The target is a GNAT family acetyltransferase from Pseudomonadota.

Target sequence: MLGLPAIRLATPADAQAIAALSRDAIERGLHWRYTPARILAAIRSRTTNVAVAHGTGALHAFAIMDYGDTTAHLVLLGVQTTQRRRGLGARLLTWLEDAARIAGIERVDVECRADNPGAIAFYRRCGYRVQGVFPHYYEGRIDAVRLAKTLLQDAPDRDQM

Starting binder sequence: MTKEEFVQLIEQLKQALAASDPKSPSGKPQRRAVRRRVEDFWAKEFGGEDQDMLQALLDDLLA

The two are predicted to dock like this:
Amino acid sequence: MLGLPAIRLATPADAQAIAALSRDAIERGLHWRYTPARILAAIRSRTTNVAVAHGTGALHAFAIMDYGDTTAHLVLLGVQTTQRRRGLGARLLTWLEDAARIAGIERVDVECRADNPGAIAFYRRCGYRVQGVFPHYYEGRIDAVRLAKTLLQDAPDRDQM
Amino acid sequence: MTKEEFVQLIEQLKQALAASDPKSPSGKPQRRAVRRRVEDFWAKEFGGEDQDMLQALLDDLLA
Repeated sequence: MLGLPAIRLATPADAQAIAALSRDAIERGLHWRYTPARILAAIRSRTTNVAVAHGTGALHAFAIMDYGDTTAHLVLLGVQTTQRRRGLGARLLTWLEDAARIAGIERVDVECRADNPGAIAFYRRCGYRVQGVFPHYYEGRIDAVRLAKTLLQDAPDRDQM
Repeated sequence: MTKEEFVQLIEQLKQALAASDPKSPSGKPQRRAVRRRVEDFWAKEFGGEDQDMLQALLDDLLA
């Protein structure tokens, strides 16, 4: 079955692998900010979920979602280069969105590098809409695109019919 | 979704609900709405199976 990455919440034992994937796949060309210690803190945070997809004893993908009152922020979503095009990113994102929707979160926000059109296209395919651009967001030199997805806005009593 | 994945979804929900009031781990005044959404999700995924497991998970979530 599968290809067989199981999706689950991260444990402290995952922190090193997650940090390495963030460094190599997300933070390439930037200073490494999501070190093992920072990942471990996220795993232990009461208001943050860190999710992983493992296959055959290796980390294939991870995501970090931080929760506020009615909004959540997808902090990171990373997929191993060799594991792309298998839908892992979408599976992780849907898994986190389902929990957020049940909890009553109304919107998920995410930023990605403006110089990464693949990421922008991915989020748009997942139902996210571009909200704007933050100039010089990353290290004062790379713009960010902000995208958002509404989870609960289409309540049946508005215009579902 | 497997029931094991659902248990992990319940653990996710604990974190999402805690964000609304960090001083009250019981979650929001929306407990009744969350209970209904979890029950609806379970019914969609598993029908009427293992209702004792569902109720134990809900009690843990909404404690």

Every structure and binding outcome described here is a computed prediction, not a measurement.

Trial 1. Would mutating the binder's leucine 17 to tyrosine be expected to strengthen its grip on the target?

Prediction: No, it weakens the grip. Leu17, on the binder's first helix, rests against target Ala103. With tyrosine there, the binder cannot be placed on the target with confidence, perhaps because the large, polar-tipped ring does not fit. The starting design remains the incumbent, the best so far and the basis for the next mutation.

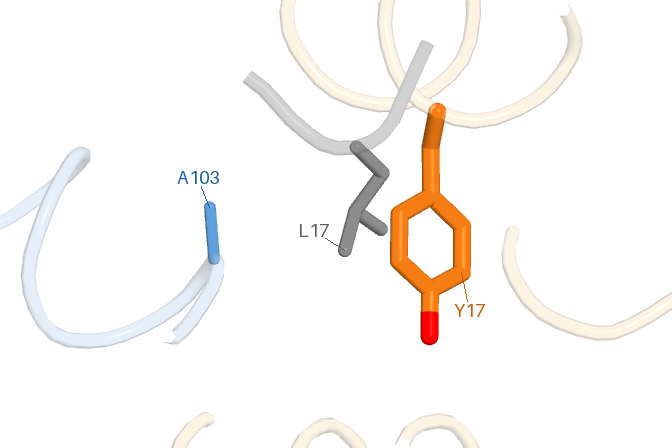
Leucine 17 to tyrosine beside target Ala103, with the old side chain in gray, the new one in orange and the target in blue. The close-ups each come from a single predicted structure, whose polar contacts are dashed; the text goes by what most predictions agree on, which may be fewer bonds.

Trial 2. Would you expect valine 34 to histidine to loosen this binder's hold on the target?

Prediction: Yes, it loosens. Val34, on the binder's second helix, only grazes target Ile102 and Ala103, and the histidine variant has no reliable bound arrangement. A bigger, more polar side chain probably sits poorly beside these nonpolar residues. The incumbent stays.

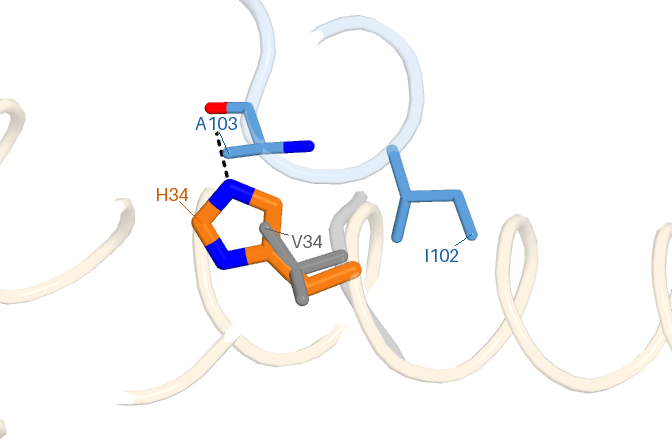
Valine 34 to histidine, with target Ile102 and Ala103.

Trial 3. What is the expected affinity change when the binder's leucine 13 goes to tyrosine?

Prediction: A decrease. Leu13 lies against target Ile102 and Ala103 from the first helix, matching hydrocarbon with hydrocarbon. Tyrosine leaves the binder's placement uncertain, and a plausible reason is that its ring and hydroxyl crowd this patch. Leucine is kept.

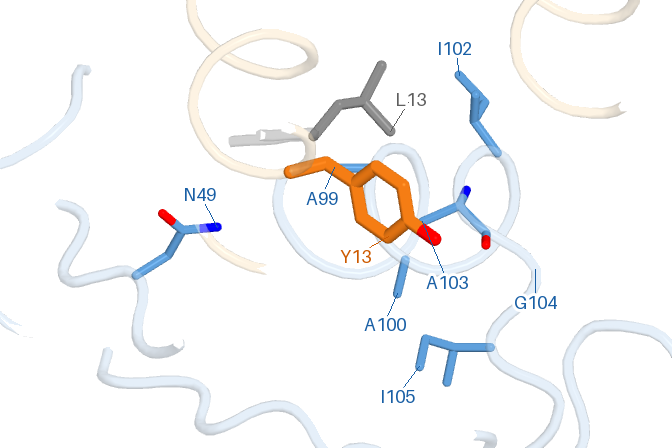
Leucine 13 to tyrosine, overlaid on the incumbent's pose, with target residues including Ala99, Ile102 and Ala103.

Trial 4. Would leucine 17 to isoleucine strengthen the binder's predicted grip?

Prediction: No, binding stays roughly where it was. Isoleucine only brushes target Ala103, where leucine packs against it. Elsewhere, binder Arg37 gains a hydrogen bond to target Gln153, while binder Ala19 loses contact with target Gly68. Position 17 seems to tolerate an aliphatic side chain of the same size better than it does tyrosine. The incumbent is unchanged.

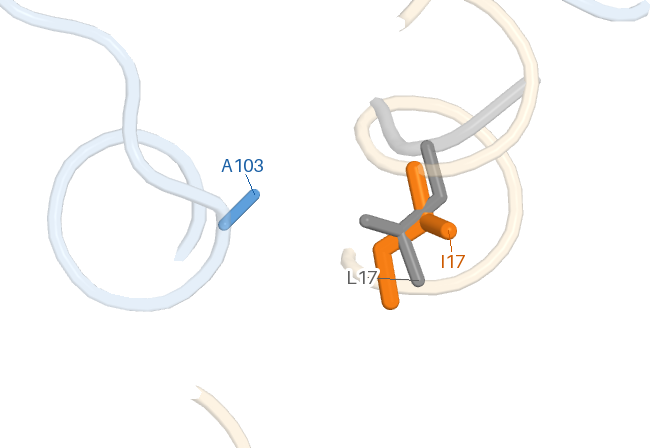
Leucine 17 to isoleucine, next to target Ala103.

Trial 5. Would you expect alanine 18 to leucine to loosen the binder's hold?

Prediction: Yes, the hold is looser. Ala18, on the first helix, makes glancing contact with target loop residues Arg46 and Thr47. The leucine variant yields no trustworthy complex, which may mean there is little spare room beside that loop. Alanine stays.

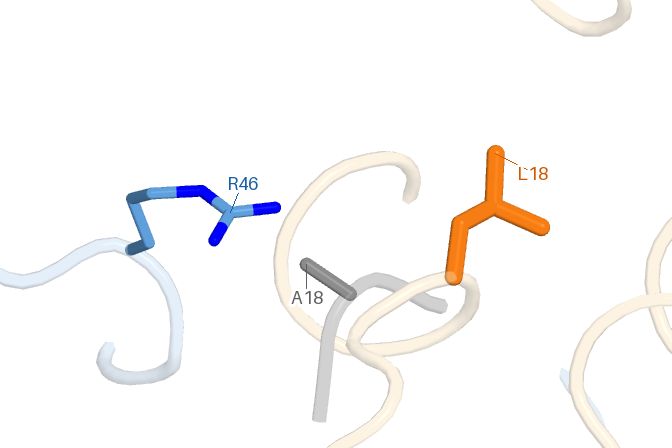
Leucine at binder position 18 in place of alanine, superimposed on the incumbent's pose beside target Arg46.

Trial 6. What affinity change is expected from mutating the binder's glutamine 30 to methionine?

Prediction: None to speak of. Gln30, on the second helix, just reaches target Ala103, whereas methionine settles against target Gly104. Glycine has no side chain to bury, so the new contact may be worth little. The mutation is not carried forward.

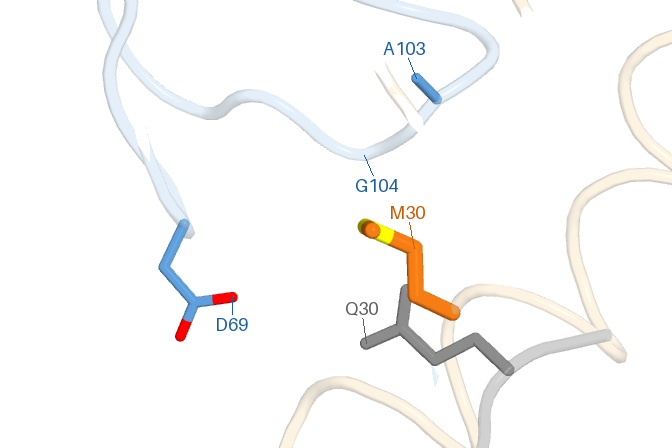
Glutamine 30 to methionine, with target Asp69, Ala103 and Gly104.

Trial 7. Would leucine 9 to threonine give the binder a stronger modelled grip?

Prediction: No, the grip weakens. Leu9, on the first helix, lightly touches Trp95, Asp98, Ala99 and Ile102 along a target helix. With threonine, no dependable binding position emerges. The shorter, more polar side chain may cover this largely nonpolar surface less well, and it is also less suited to a helix. The incumbent stands.

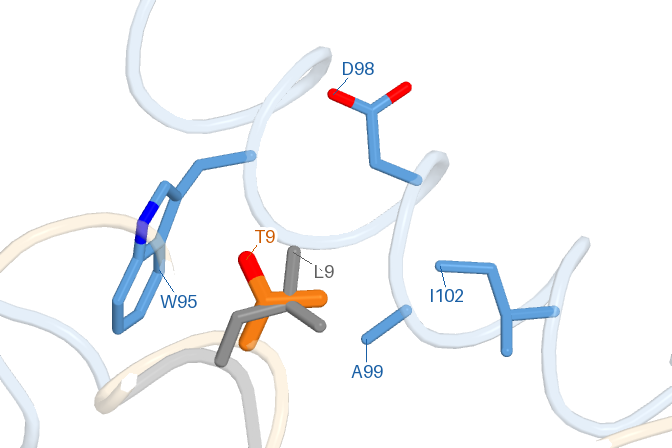
Leucine 9 to threonine, laid over the incumbent's pose, with target Trp95, Asp98, Ala99 and Ile102.

Trial 8. Would you expect alanine 16 to isoleucine to loosen this binder's hold?

Prediction: No, it tightens it by a wide margin. Ala16, on the first helix, contacts only target Tyr67. Isoleucine keeps that contact and extends to target Ala99 and Ala103, apparently filling a hydrophobic space that a methyl group leaves open. Binder Met1 and Glu5 also pick up packing against target Trp95 and Ile7, respectively, while binder Ala19 loses target Tyr67 and Gly68. This variant becomes the incumbent.

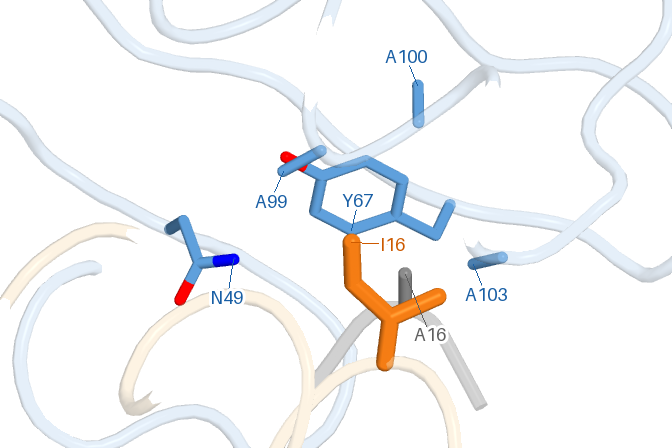
Alanine 16 to isoleucine among target Asn49, Tyr67, Ala99, Ala100 and Ala103.

Trial 9. What is the expected affinity change for the binder's glutamine 15 to lysine?

Prediction: An increase. In the incumbent's first helix, Gln15 hydrogen bonds to the backbone of target Ser45 and leans on target Asn49. Lysine bonds to the backbones of target Ile43, Ser45 and Thr48, and lies along Arg46, Thr48 and Asn49. Its positive tip probably suits the carbonyl oxygens exposed where a target helix gives way to a loop.

Other contacts shift too. Binder Leu9, Ile16 and Ala19 gain packing against target Ile105 in the case of Ile16, and against target Ile102 and Tyr67 for the other two, while binder Met1 and Glu5 lose their contacts with target Trp95 and Ile7. Lys15 joins Ile16 in the incumbent.

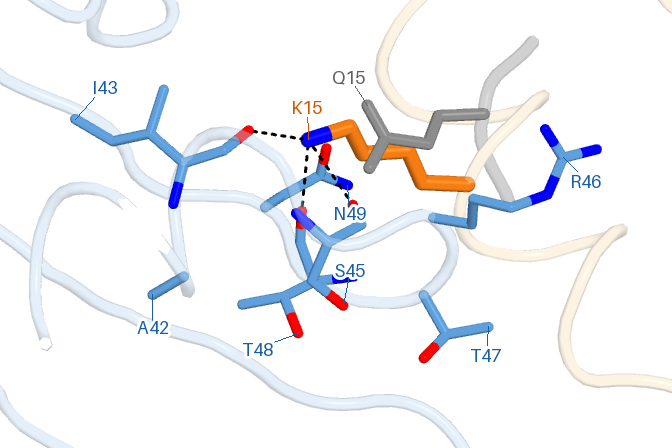
Glutamine 15 to lysine, with target residues including Ile43, Ser45, Arg46, Thr48 and Asn49.

Trial 10. Would arginine 37 to glycine be expected to strengthen how the binder grips the target?

Prediction: No, it weakens the grip. From the second helix, Arg37 both packs against target Ile102 and hydrogen bonds to its backbone. Glycine makes no lasting contact with the target, and its flexibility may also unsettle the helix. Arginine is retained.

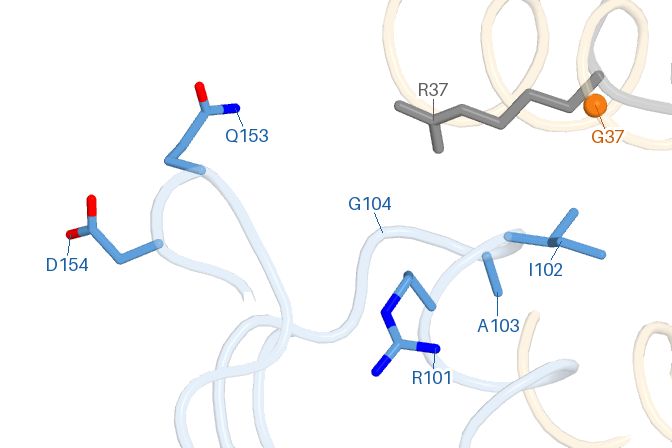
Arginine 37 to glycine, near target Arg101, Ile102, Ala103 and Gln153.

Trial 11. Would you expect isoleucine 16 to methionine to loosen the binder's hold?

Prediction: Yes, it loosens. Methionine still meets target Tyr67 and Ala103 but gives up Ala99 and Ile105. Binder Leu9 loses target Ile102, and binder Gln12 and Lys15 each lose an interaction with target Asn49. Binder Glu5 gains hydrogen bonds with target Ile7 and Trp95 and a salt bridge with Arg91, but these do not compensate. Isoleucine's branched shape seems to fill this site better than either a long, flexible chain or a small alanine, and it stays.

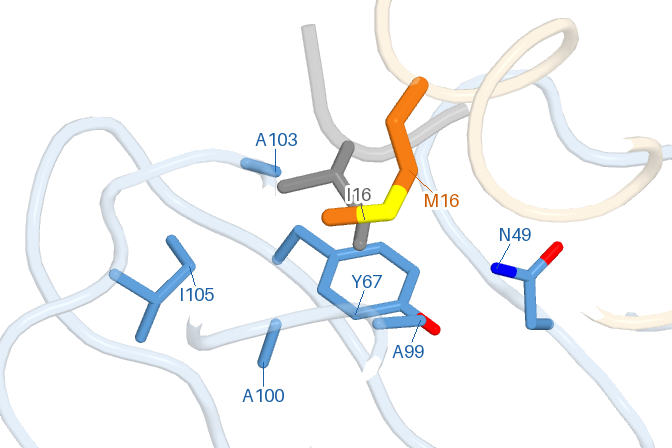
Isoleucine 16 to methionine, with target residues including Tyr67, Ala99, Ala103 and Ile105.

Trial 12. What affinity change would you expect from the binder's proline 29 to arginine?

Prediction: An increase. Neither residue holds a persistent contact with the target, so the contacts do not explain the gain. Replacing proline may steady the second helix, or the added charge may help at a distance. The incumbent now carries Arg29 along with Lys15 and Ile16.

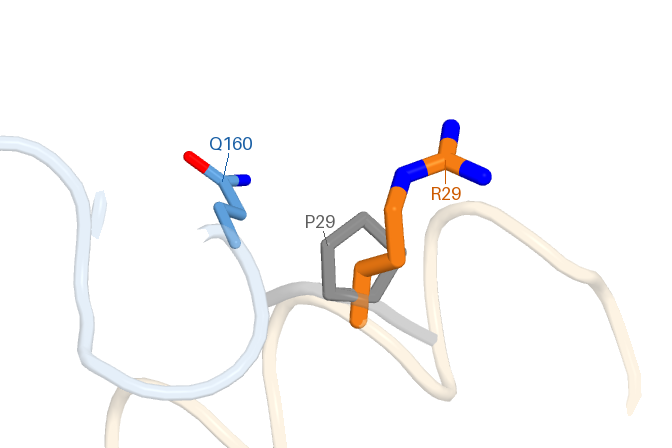
Proline 29 to arginine, shown with target Gln160.

Trial 13. Would glutamine 12 to leucine strengthen the binder's predicted grip?

Prediction: No, binding stays about level. Either residue at this first-helix position nestles against target Leu9, Asn49, Trp95 and Ala99. The hydrogen bond to target Asn49 comes from the binder's backbone and survives the swap. Filling the space appears to matter more here than having an amide. The incumbent keeps glutamine.

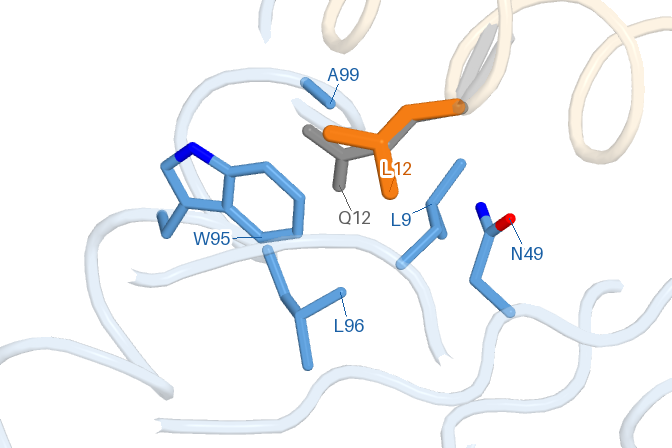
Glutamine 12 to leucine among target Leu9, Asn49, Trp95, Leu96 and Ala99.

Trial 14. Would you expect arginine 32 to leucine to loosen this binder's hold on the target?

Prediction: No, the hold is essentially unchanged. Neither side chain engages the target consistently from this spot on the second helix, which may be why losing the charge matters little. Binder Arg37 gains a hydrogen bond to target Gln153, as in trial 4, again with no clear benefit. The mutation is set aside.

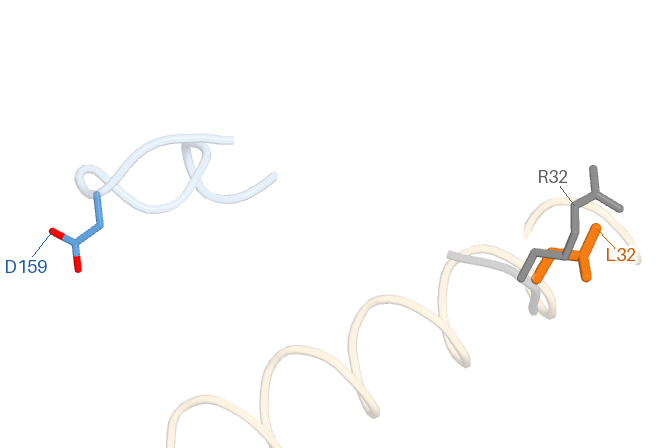
Arginine 32 to leucine, shown with target Asp159.

Trial 15. What is the expected affinity change for the binder's arginine 37 to valine?

Prediction: A decrease. Valine preserves the packing against target Ile102, but its side chain cannot hydrogen bond to that residue's backbone. New contacts from binder Gln8 to target Arg8, and from binder Ser20 and Ser26 to target Asp69, do not make up the difference. Taken with the glycine trial, this suggests that arginine's reach and hydrogen bond matter beyond packing alone. Arg37 stays.

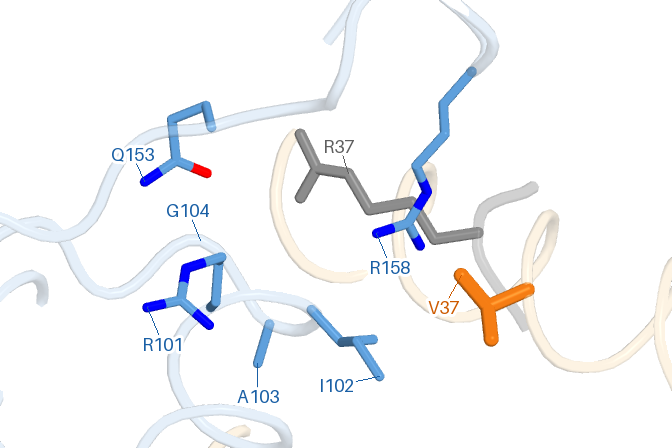
Arginine 37 to valine, with target residues including Ile102, Gln153 and Arg158.

Trial 16. Would lysine 15 to phenylalanine be expected to strengthen the binder's grip?

Prediction: No, it weakens it. The ring lies against target Ser45, Arg46, Thr48, Asn49 and Tyr67, but lysine's hydrogen bonds to the backbones of target Ile43, Ser45 and Thr48 are gone. This site seems to value a hydrogen bond donor above broad nonpolar contact. The incumbent keeps lysine.

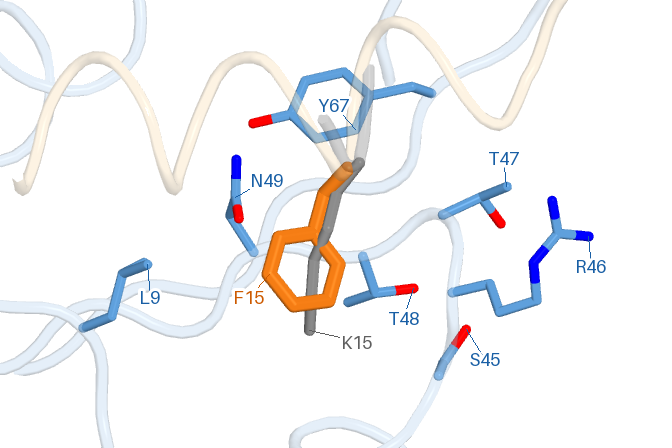
Lysine 15 to phenylalanine, with target residues including Ser45, Arg46, Thr48, Asn49 and Tyr67.

The best design overall is the incumbent from trial 12, which combines glutamine 15 to lysine, alanine 16 to isoleucine and proline 29 to arginine. It is predicted to bind far better than the starting design, and its interface is modelled with confidence.

Final binder sequence: MTKEEFVQLIEQLKKILAASDPKSPSGKRQRRAVRRRVEDFWAKEFGGEDQDMLQALLDDLLA

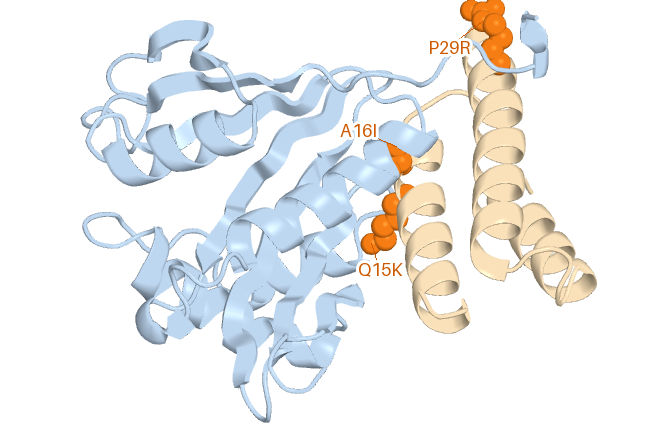
The whole final complex, with the target in pale blue, the binder in pale orange and the mutated side chains Lys15, Ile16 and Arg29 as orange spheres.

So what does this target want from a binder? The predictions favor a first helix that lays aliphatic side chains over target Ala99, Ile102 and Ala103. That means leucines at binder positions 9 and 13 and, above all, isoleucine at 16, which also reaches target Tyr67 and Ile105. Around this patch they favor long, positively charged donors to the target's backbone: binder Lys15 at target Ile43, Ser45 and Thr48, and binder Arg37 at target Ile102. Arginine is preferred to proline at binder position 29, though it makes no stable contact.

The predictions leave some freedom in the binder, accepting leucine at 12 or 32, isoleucine at 17 and methionine at 30. They disfavor tyrosine at 13 or 17, leucine at 18 and histidine at 34, all of which add bulk close to the target. They also argue against threonine at 9, alanine or methionine at 16, and side chains at 15 or 37 that give up the hydrogen bonds to the target's backbone.